The target is FlgN, a protein from Gammaproteobacteria. The site of interest is mostly helical, with a patch of leucine, valine and isoleucine side chains, several charged residues and some neighboring loops.

Target sequence: MAVTNNRLLLELEKYRREINREIINPVIPELSLEDLKPLLSMVAHTRAAYISELLDIASLSPNSVPSADQIKQLRNCRETFDELVAAVNALETVIQRDYLDVKTTQRNS

The starting design is a 91-residue minibinder that meets this site mainly through two helices: NNSEEEYIIYAFLSEVHESFQQRRSDLEEAIAEVRAQGGGEDSQEEIEFLEQELLEVRRSSDNFFDSILRSAREQGYDPDFIRSLRSRFQQ

A model of the two together, with the target as the first chain:
């Protein structure tokens, strides 16, 4: 039944949150904007590198097929960008599900 | 350039905010569904459990965005940018 399923899923989520907090908090410092800024900047630069590589390829050969080397370079840029986006999405989940502490004025309690 | 950095930060915070809002909405829908099924003792206990989870989600959201705003003030971000964050994410 939907009521029973909701309760079970929420209890599992609560248990998962407890375990993840026990594992993550000792390893990752309290999250702050200072921590996020270099991470988000890195992702943005990686995105720009990927788009720039595509535009460079098109500029050099506007009516021809890219070379195997050009495609290899483009694939490397894409794989790097995709990996970092997936990591940021995982961080968003960690934040939303409260798997780690954030810096607050009441941290001393 | 502070404008580019501010846009990147704002976009990420918007994604996090939408994730919190979706979680709140999902819990509110679950509560409404349980209430529509009737007011037995099992239903009331489940509603109380869901309402506790909803309060925890709201607390986590408030803590996260309070932390971000404090960090932005400490790092000396433009007051107009800080005001836009407060207006968007602390309501």
């Amino acid at each position: 039944m939907a009521v029973t399923n909701n309760r079970l899923l929420l209890e599992l989520e609560k248990y998962r949150r407890e375990i993840n907090r026990e594992i993550i908090n000792p390893v990752i410092p309290e999250l702050s904007l200072e921590d996020l800024k270099p991470l988000l900047s890195m992702v943005a630069h990686t995105r720009a590198a990927y788009i720039s590589e595509l535009l460079d390829i098109a500029s050099l050969s506007p009516n021809s097929v890219p070379s195997a080397d050009q495609i290899k370079q483009l694939r490397n840029c894409r794989e790097t960008f995709d990996e970092l986006v997936a990591a940021v999405n995982a961080l968003e989940t960690v934040i939303q599900r409260d798997y780690l502490d954030v810096k607050t004025t009441q941290r001393n309690s | 350039n502070n404008s580019e950095e501010e846009y990147i930060i704002y976009a990420f915070l918007s994604e996090v905010h939408e994730s919190f809002q979706q979680r709140r909405s999902d819990l509110e829908e679950a509560i409404a569904e349980v209430r529509a099924q009737g007011g037995g003792e099992d239903s009331q206990e489940e509603i109380e459990f869901l309402e506790q989870e909803l309060l925890e989600v709201r607390r986590s959201s408030d803590n996260f965005f309070d932390s971000i705003l404090r960090s932005a003030r400490e790092q000396g971000y433009d007051p107009d940018f800080i005001r836009s964050l407060r207006s968007r994410f602390q309501q």

Every structure and outcome here reflects how a structure prediction model sees the interface, and none is a lab measurement. Each mutant is made from the working design, the best one so far, and compared with it.

What happens with E15Q, in the binder's first helix?

Result: The prediction is essentially unchanged, so E15 stays. The glutamate sits near the target's E92, another negative charge, while neutral glutamine only grazes target N89 and E92. Removing an apparent repulsion brings no clear gain, which suggests that this one costs little.

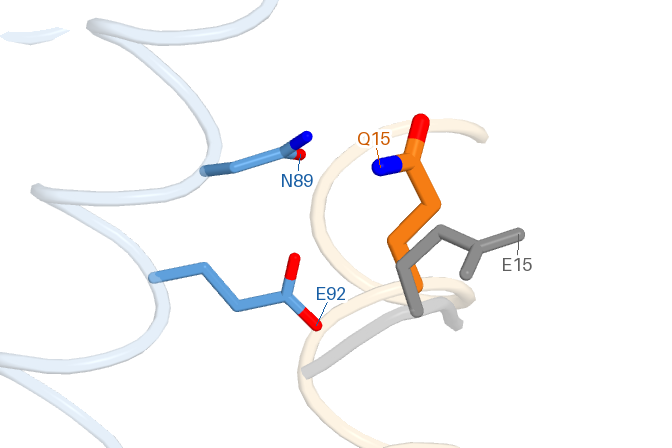
E15Q near target N89 and E92, with the old side chain in gray, the new one in orange and target residues in blue. Throughout, dashed lines are the polar contacts of just the one model drawn; the text follows the consensus of the predictions, so the two can differ.

How does S60R, in the second helix, fare?

Result: This mutant comes out ahead in the prediction and becomes the working design. Serine hydrogen-bonds to target D98, whereas arginine lies against it and forms a salt bridge. That charge pairing plausibly outweighs the nearness of the target's positive R17. Other contacts shift too: binder E56 loses its salt bridge to R17, and binder E46 and L50 pick up target N6.

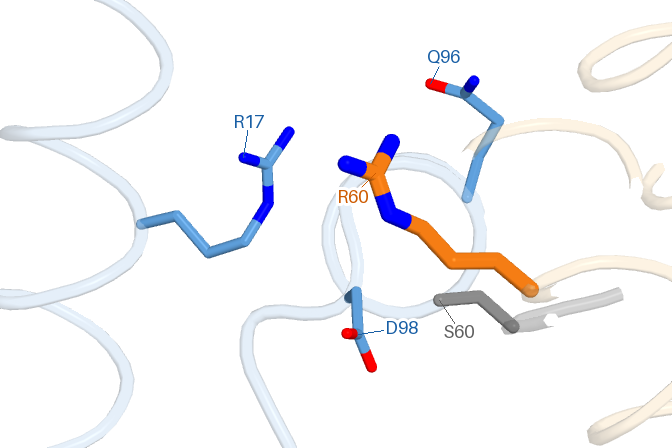
S60R with target R17, Q96 and D98.

What does S19L do in the first helix?

Result: It is expected to hurt, and serine stays. Binder S19 rests against target Q96, and leucine reaches E92 as well. Both partners are polar and may offer a greasy side chain little reward, but the contacts do not clearly explain the setback.

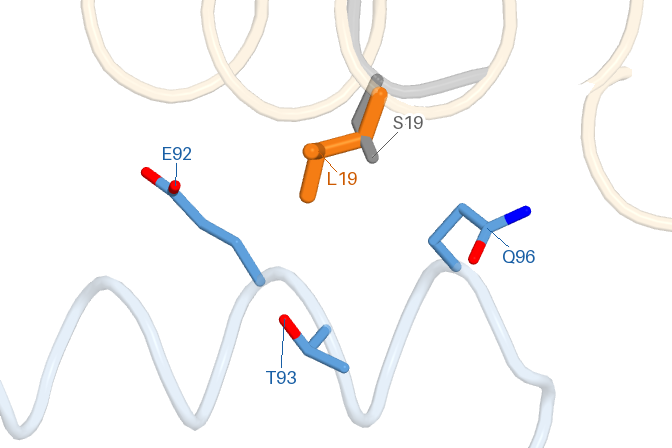
S19L beside target E92, T93 and Q96.

What about S67A, in the second helix?

Result: The two designs come out level, and S67 is retained. Serine touches target V102 and hydrogen-bonds to the backbone of K103. Alanine gives up that bond but keeps V102 and adds target T104, while binder I8 and F49 gain contacts elsewhere. The changes may simply cancel.

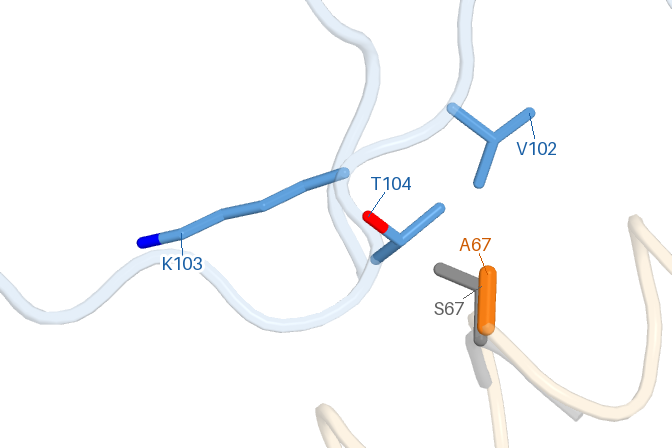
S67A alongside target V102, K103 and T104.

How does the second helix take F49A?

Result: The mutant is predicted to bind more tightly, so F49A joins S60R in the working design. Phenylalanine and alanine both touch target R7, leaving the gain unexplained by contacts. One possibility is that the large ring is awkward to accommodate here and a methyl group is enough.

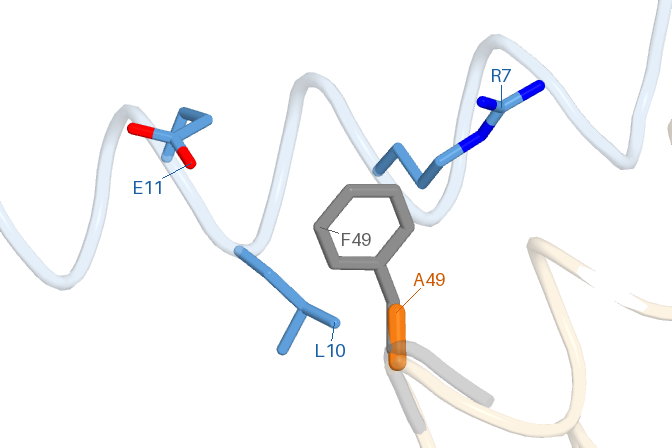
F49A with target R7, L10 and E11.

What follows from F12P, in the first helix?

Result: It falls far behind in the prediction and is dropped. Binder F12 nestles among target L36, L40, V88, E92 and I95, a largely hydrophobic setting that suits an aromatic ring. With proline, the model cannot place the binder reliably. Proline both removes the aromatic ring and tends to break helices, and either effect could be responsible.

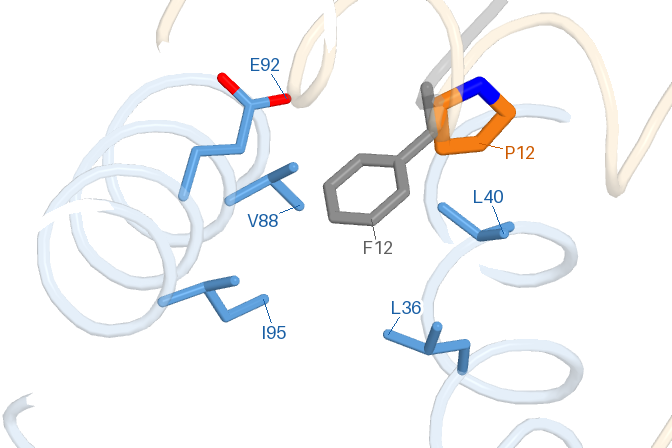
F12P with target L36, L40, V88, E92 and I95.

And E46P, in the second helix?

Result: Predicted binding is much weaker, so E46 remains. The glutamate lies along the target's N-terminal stretch, hydrogen-bonding to the backbone of T4, N6 and R7 and forming a salt bridge with R7. Proline keeps no consistent contact with the target. Losing this polar anchor probably matters, and the binder's helix may be distorted as well.

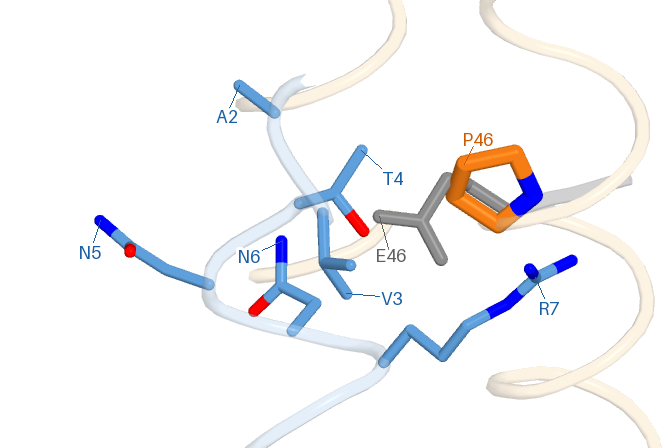
E46P beside the target stretch from A2 to R7.

Where does E74W, late in the second helix, land?

Result: This mutation is expected to hurt badly and is discarded. Binder E74 has no regular partner on the target, while tryptophan reaches target Q106. Far along the helix, binder E46 loses its salt bridge to target R7. The bulky ring may shift how the binder sits, though these changes hardly account for so large a drop.

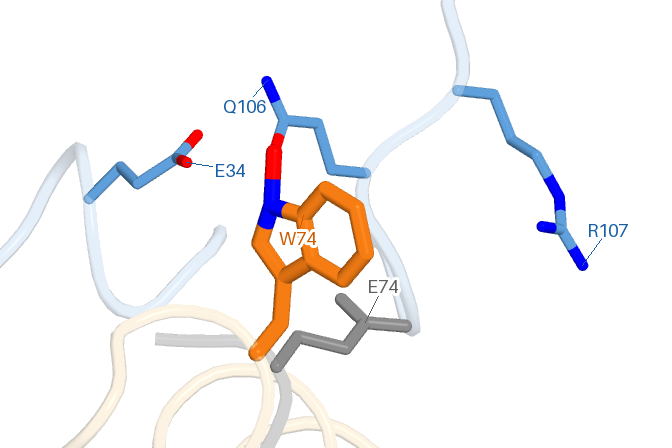
E74W with target E34, Q106 and R107.

What is the effect of E46W?

Result: The mutant comes out behind in the prediction, and glutamate stays. Tryptophan spreads over target V3, N6, R7 and L10, but makes neither the backbone hydrogen bonds nor the salt bridge. Binder L50 also lets go of target N6. Broad packing seems a poor substitute for a carboxylate here.

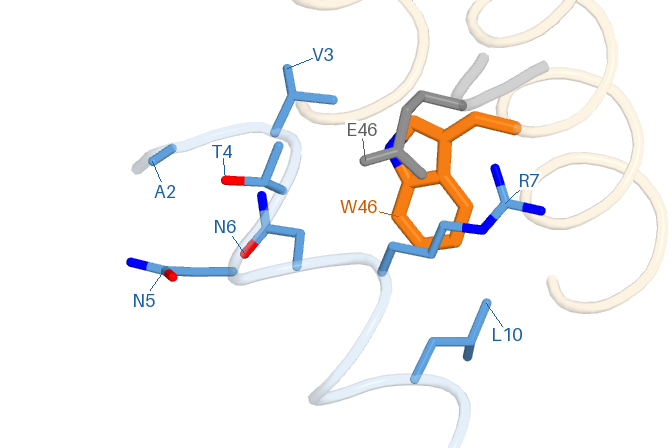
E46W with target A2 through R7, and L10.

How does S71Q, in the second helix, compare?

Result: Tighter binding is predicted, and S71Q enters the working design. Serine touches only target L33. Glutamine keeps that contact, extends to target S32 and K103, and hydrogen-bonds to the backbone of L33. Its length and polar tip probably let it bridge two separate stretches of the target, although binder E46 loses touch with target V3.

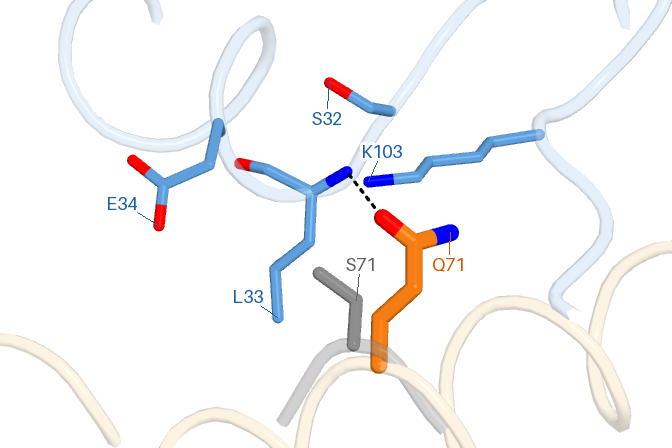
S71Q among target S32, L33, E34 and K103.

What does I68M do, one helical turn away?

Result: It makes no clear difference to the prediction, so I68 is kept. Isoleucine only brushes target L33 and L36, while the more flexible methionine settles against L33. Closer hydrophobic contact at this spot apparently adds little.

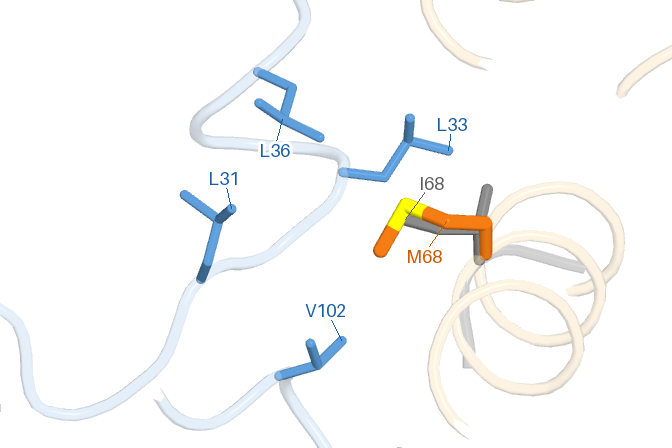
I68M with target L31, L33, L36 and V102.

What comes of A30M, in the first helix?

Result: Predicted binding holds steady, and alanine stays. Both side chains just skim target N6. The position seems to lie at the rim of the interface, where extra length finds nothing more to hold.

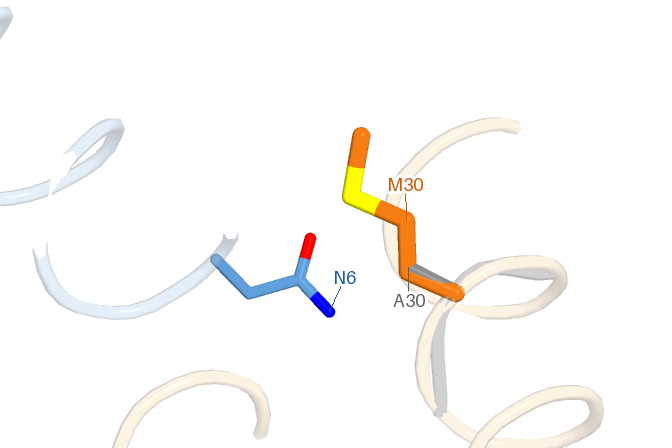
A30M near target N6.

How does F20Y play out in the same helix?

Result: It is expected neither to help nor to hurt, and is not adopted. Phenylalanine leans on target I95 and Q96. Tyrosine keeps Q96 and swaps the packing against I95 for a hydrogen bond to its backbone, which looks like an even trade.

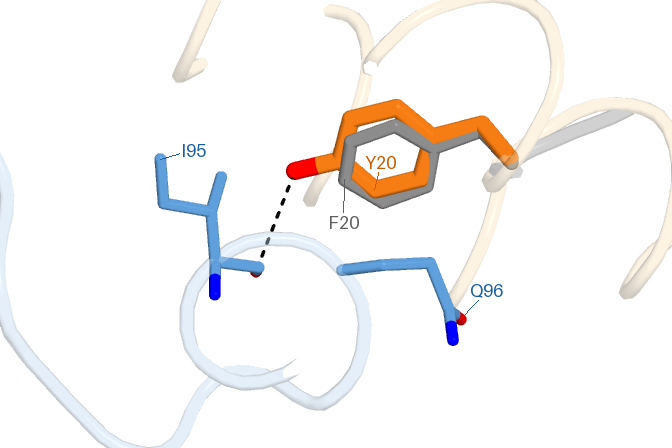
F20Y with target I95 and Q96.

What happens with Q71T?

Result: The mutant is predicted to bind more weakly, so Q71 remains. Threonine still touches target L33, but loses the backbone hydrogen bond and the reach to S32 and K103. Binder Q75 also loses a hydrogen bond to target K37, and new L33 contacts from binder I68 and Y77 do not make up the difference. Like serine, threonine is probably too short to span this site.

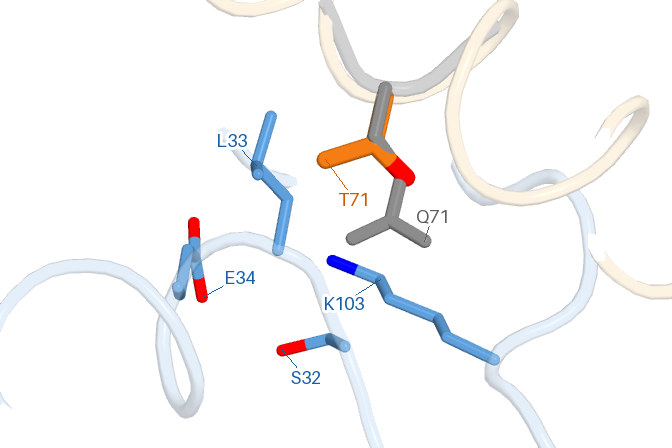
Q71T among target S32, L33, E34 and K103.

How does E46D fare?

Result: The prediction is about even, and E46 is retained. In the current working design, glutamate touches target N6 and hydrogen-bonds to the backbone of N6 and R7. Aspartate keeps the N6 contact and trades those bonds for a salt bridge with R7, which binder D42 now pairs with too. Set beside proline and tryptophan, this suggests that the position favors an acid of either length.

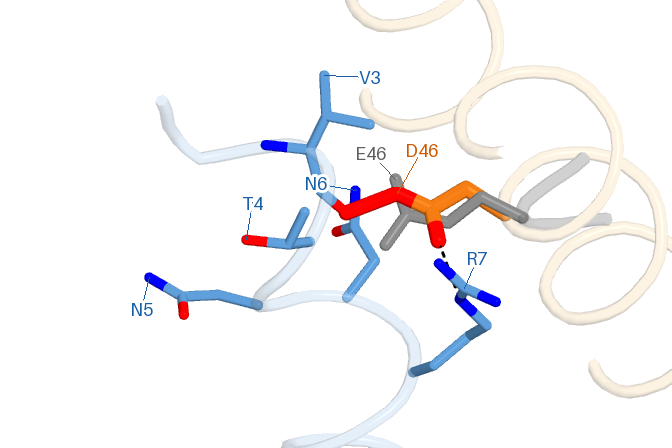
E46D beside target V3 through R7.

What does S19L do now that F49A and S71Q are in place?

Result: This time it comes out level, and serine again stays. Leucine adds target E92 to the Q96 contact, just as before. Binder I9 now gains a contact with target K37, which it lost in the earlier mutant, and binder E46 gains target T4. The effect may depend on the surrounding design, but leucine leads in neither setting.

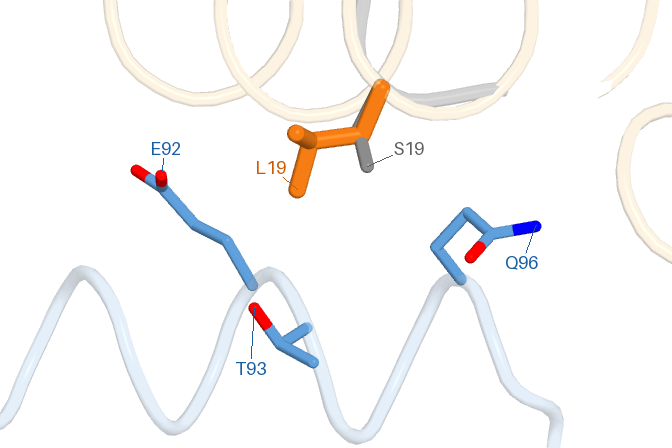
S19L with target E92, T93 and Q96.

What about Q37E, late in the first helix?

Result: No real change in binding is expected, and the mutation is left out. Neither glutamine nor glutamate engages the target consistently, so the added charge presumably has little to act on.

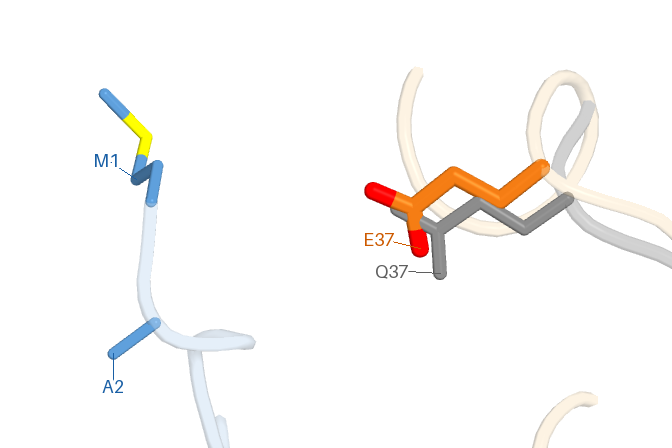
Q37E with target M1 and A2.

The best design overall carries S60R, F49A and S71Q. It comes out far ahead of the start in the prediction, with a confidently modelled interface.

Final sequence: NNSEEEYIIYAFLSEVHESFQQRRSDLEEAIAEVRAQGGGEDSQEEIEALEQELLEVRRRSDNFFDSILRQAREQGYDPDFIRSLRSRFQQ

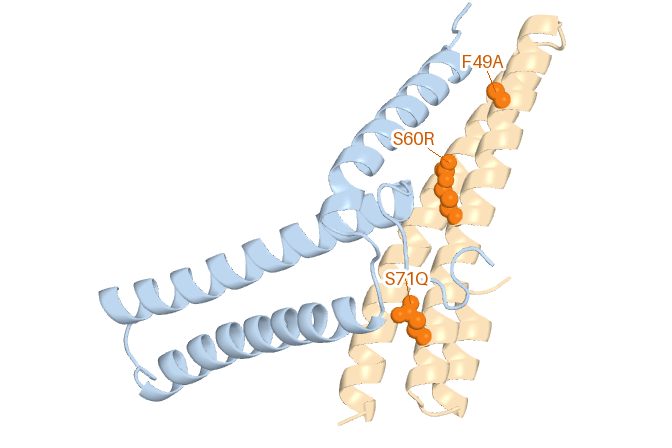
The final complex, with the target in pale blue, the binder in pale orange and the side chains from F49A, S60R and S71Q as orange spheres.

For this site on FlgN, the predictions favor a hydrophobic core supported by well-placed polar side chains. Binder F12 sits in the patch formed by target L36, L40, V88 and I95, with binder I8, V16, F20 and F64 packing nearby. A large hydrophobic residue looks appropriate at 12, though proline is the only alternative tested, and either phenylalanine or tyrosine serves at 20.

Along the binder's second helix, the predictions favor an acid at 46 facing target N6 and R7, and a small alanine over phenylalanine at 49. They also favor arginine at 60 to pair with target D98, and a long polar glutamine at 71 to reach the backbone of target L33.

They disfavor proline at the helical contact positions 12 and 46, tryptophan at 46 or 74, and short side chains at 71. Extra hydrophobic bulk at 19 or 30 brings no predicted gain, and neither does methionine at 68. A larger contact area alone is not enough: the side chain's chemistry seems to need a suitable partner on the target.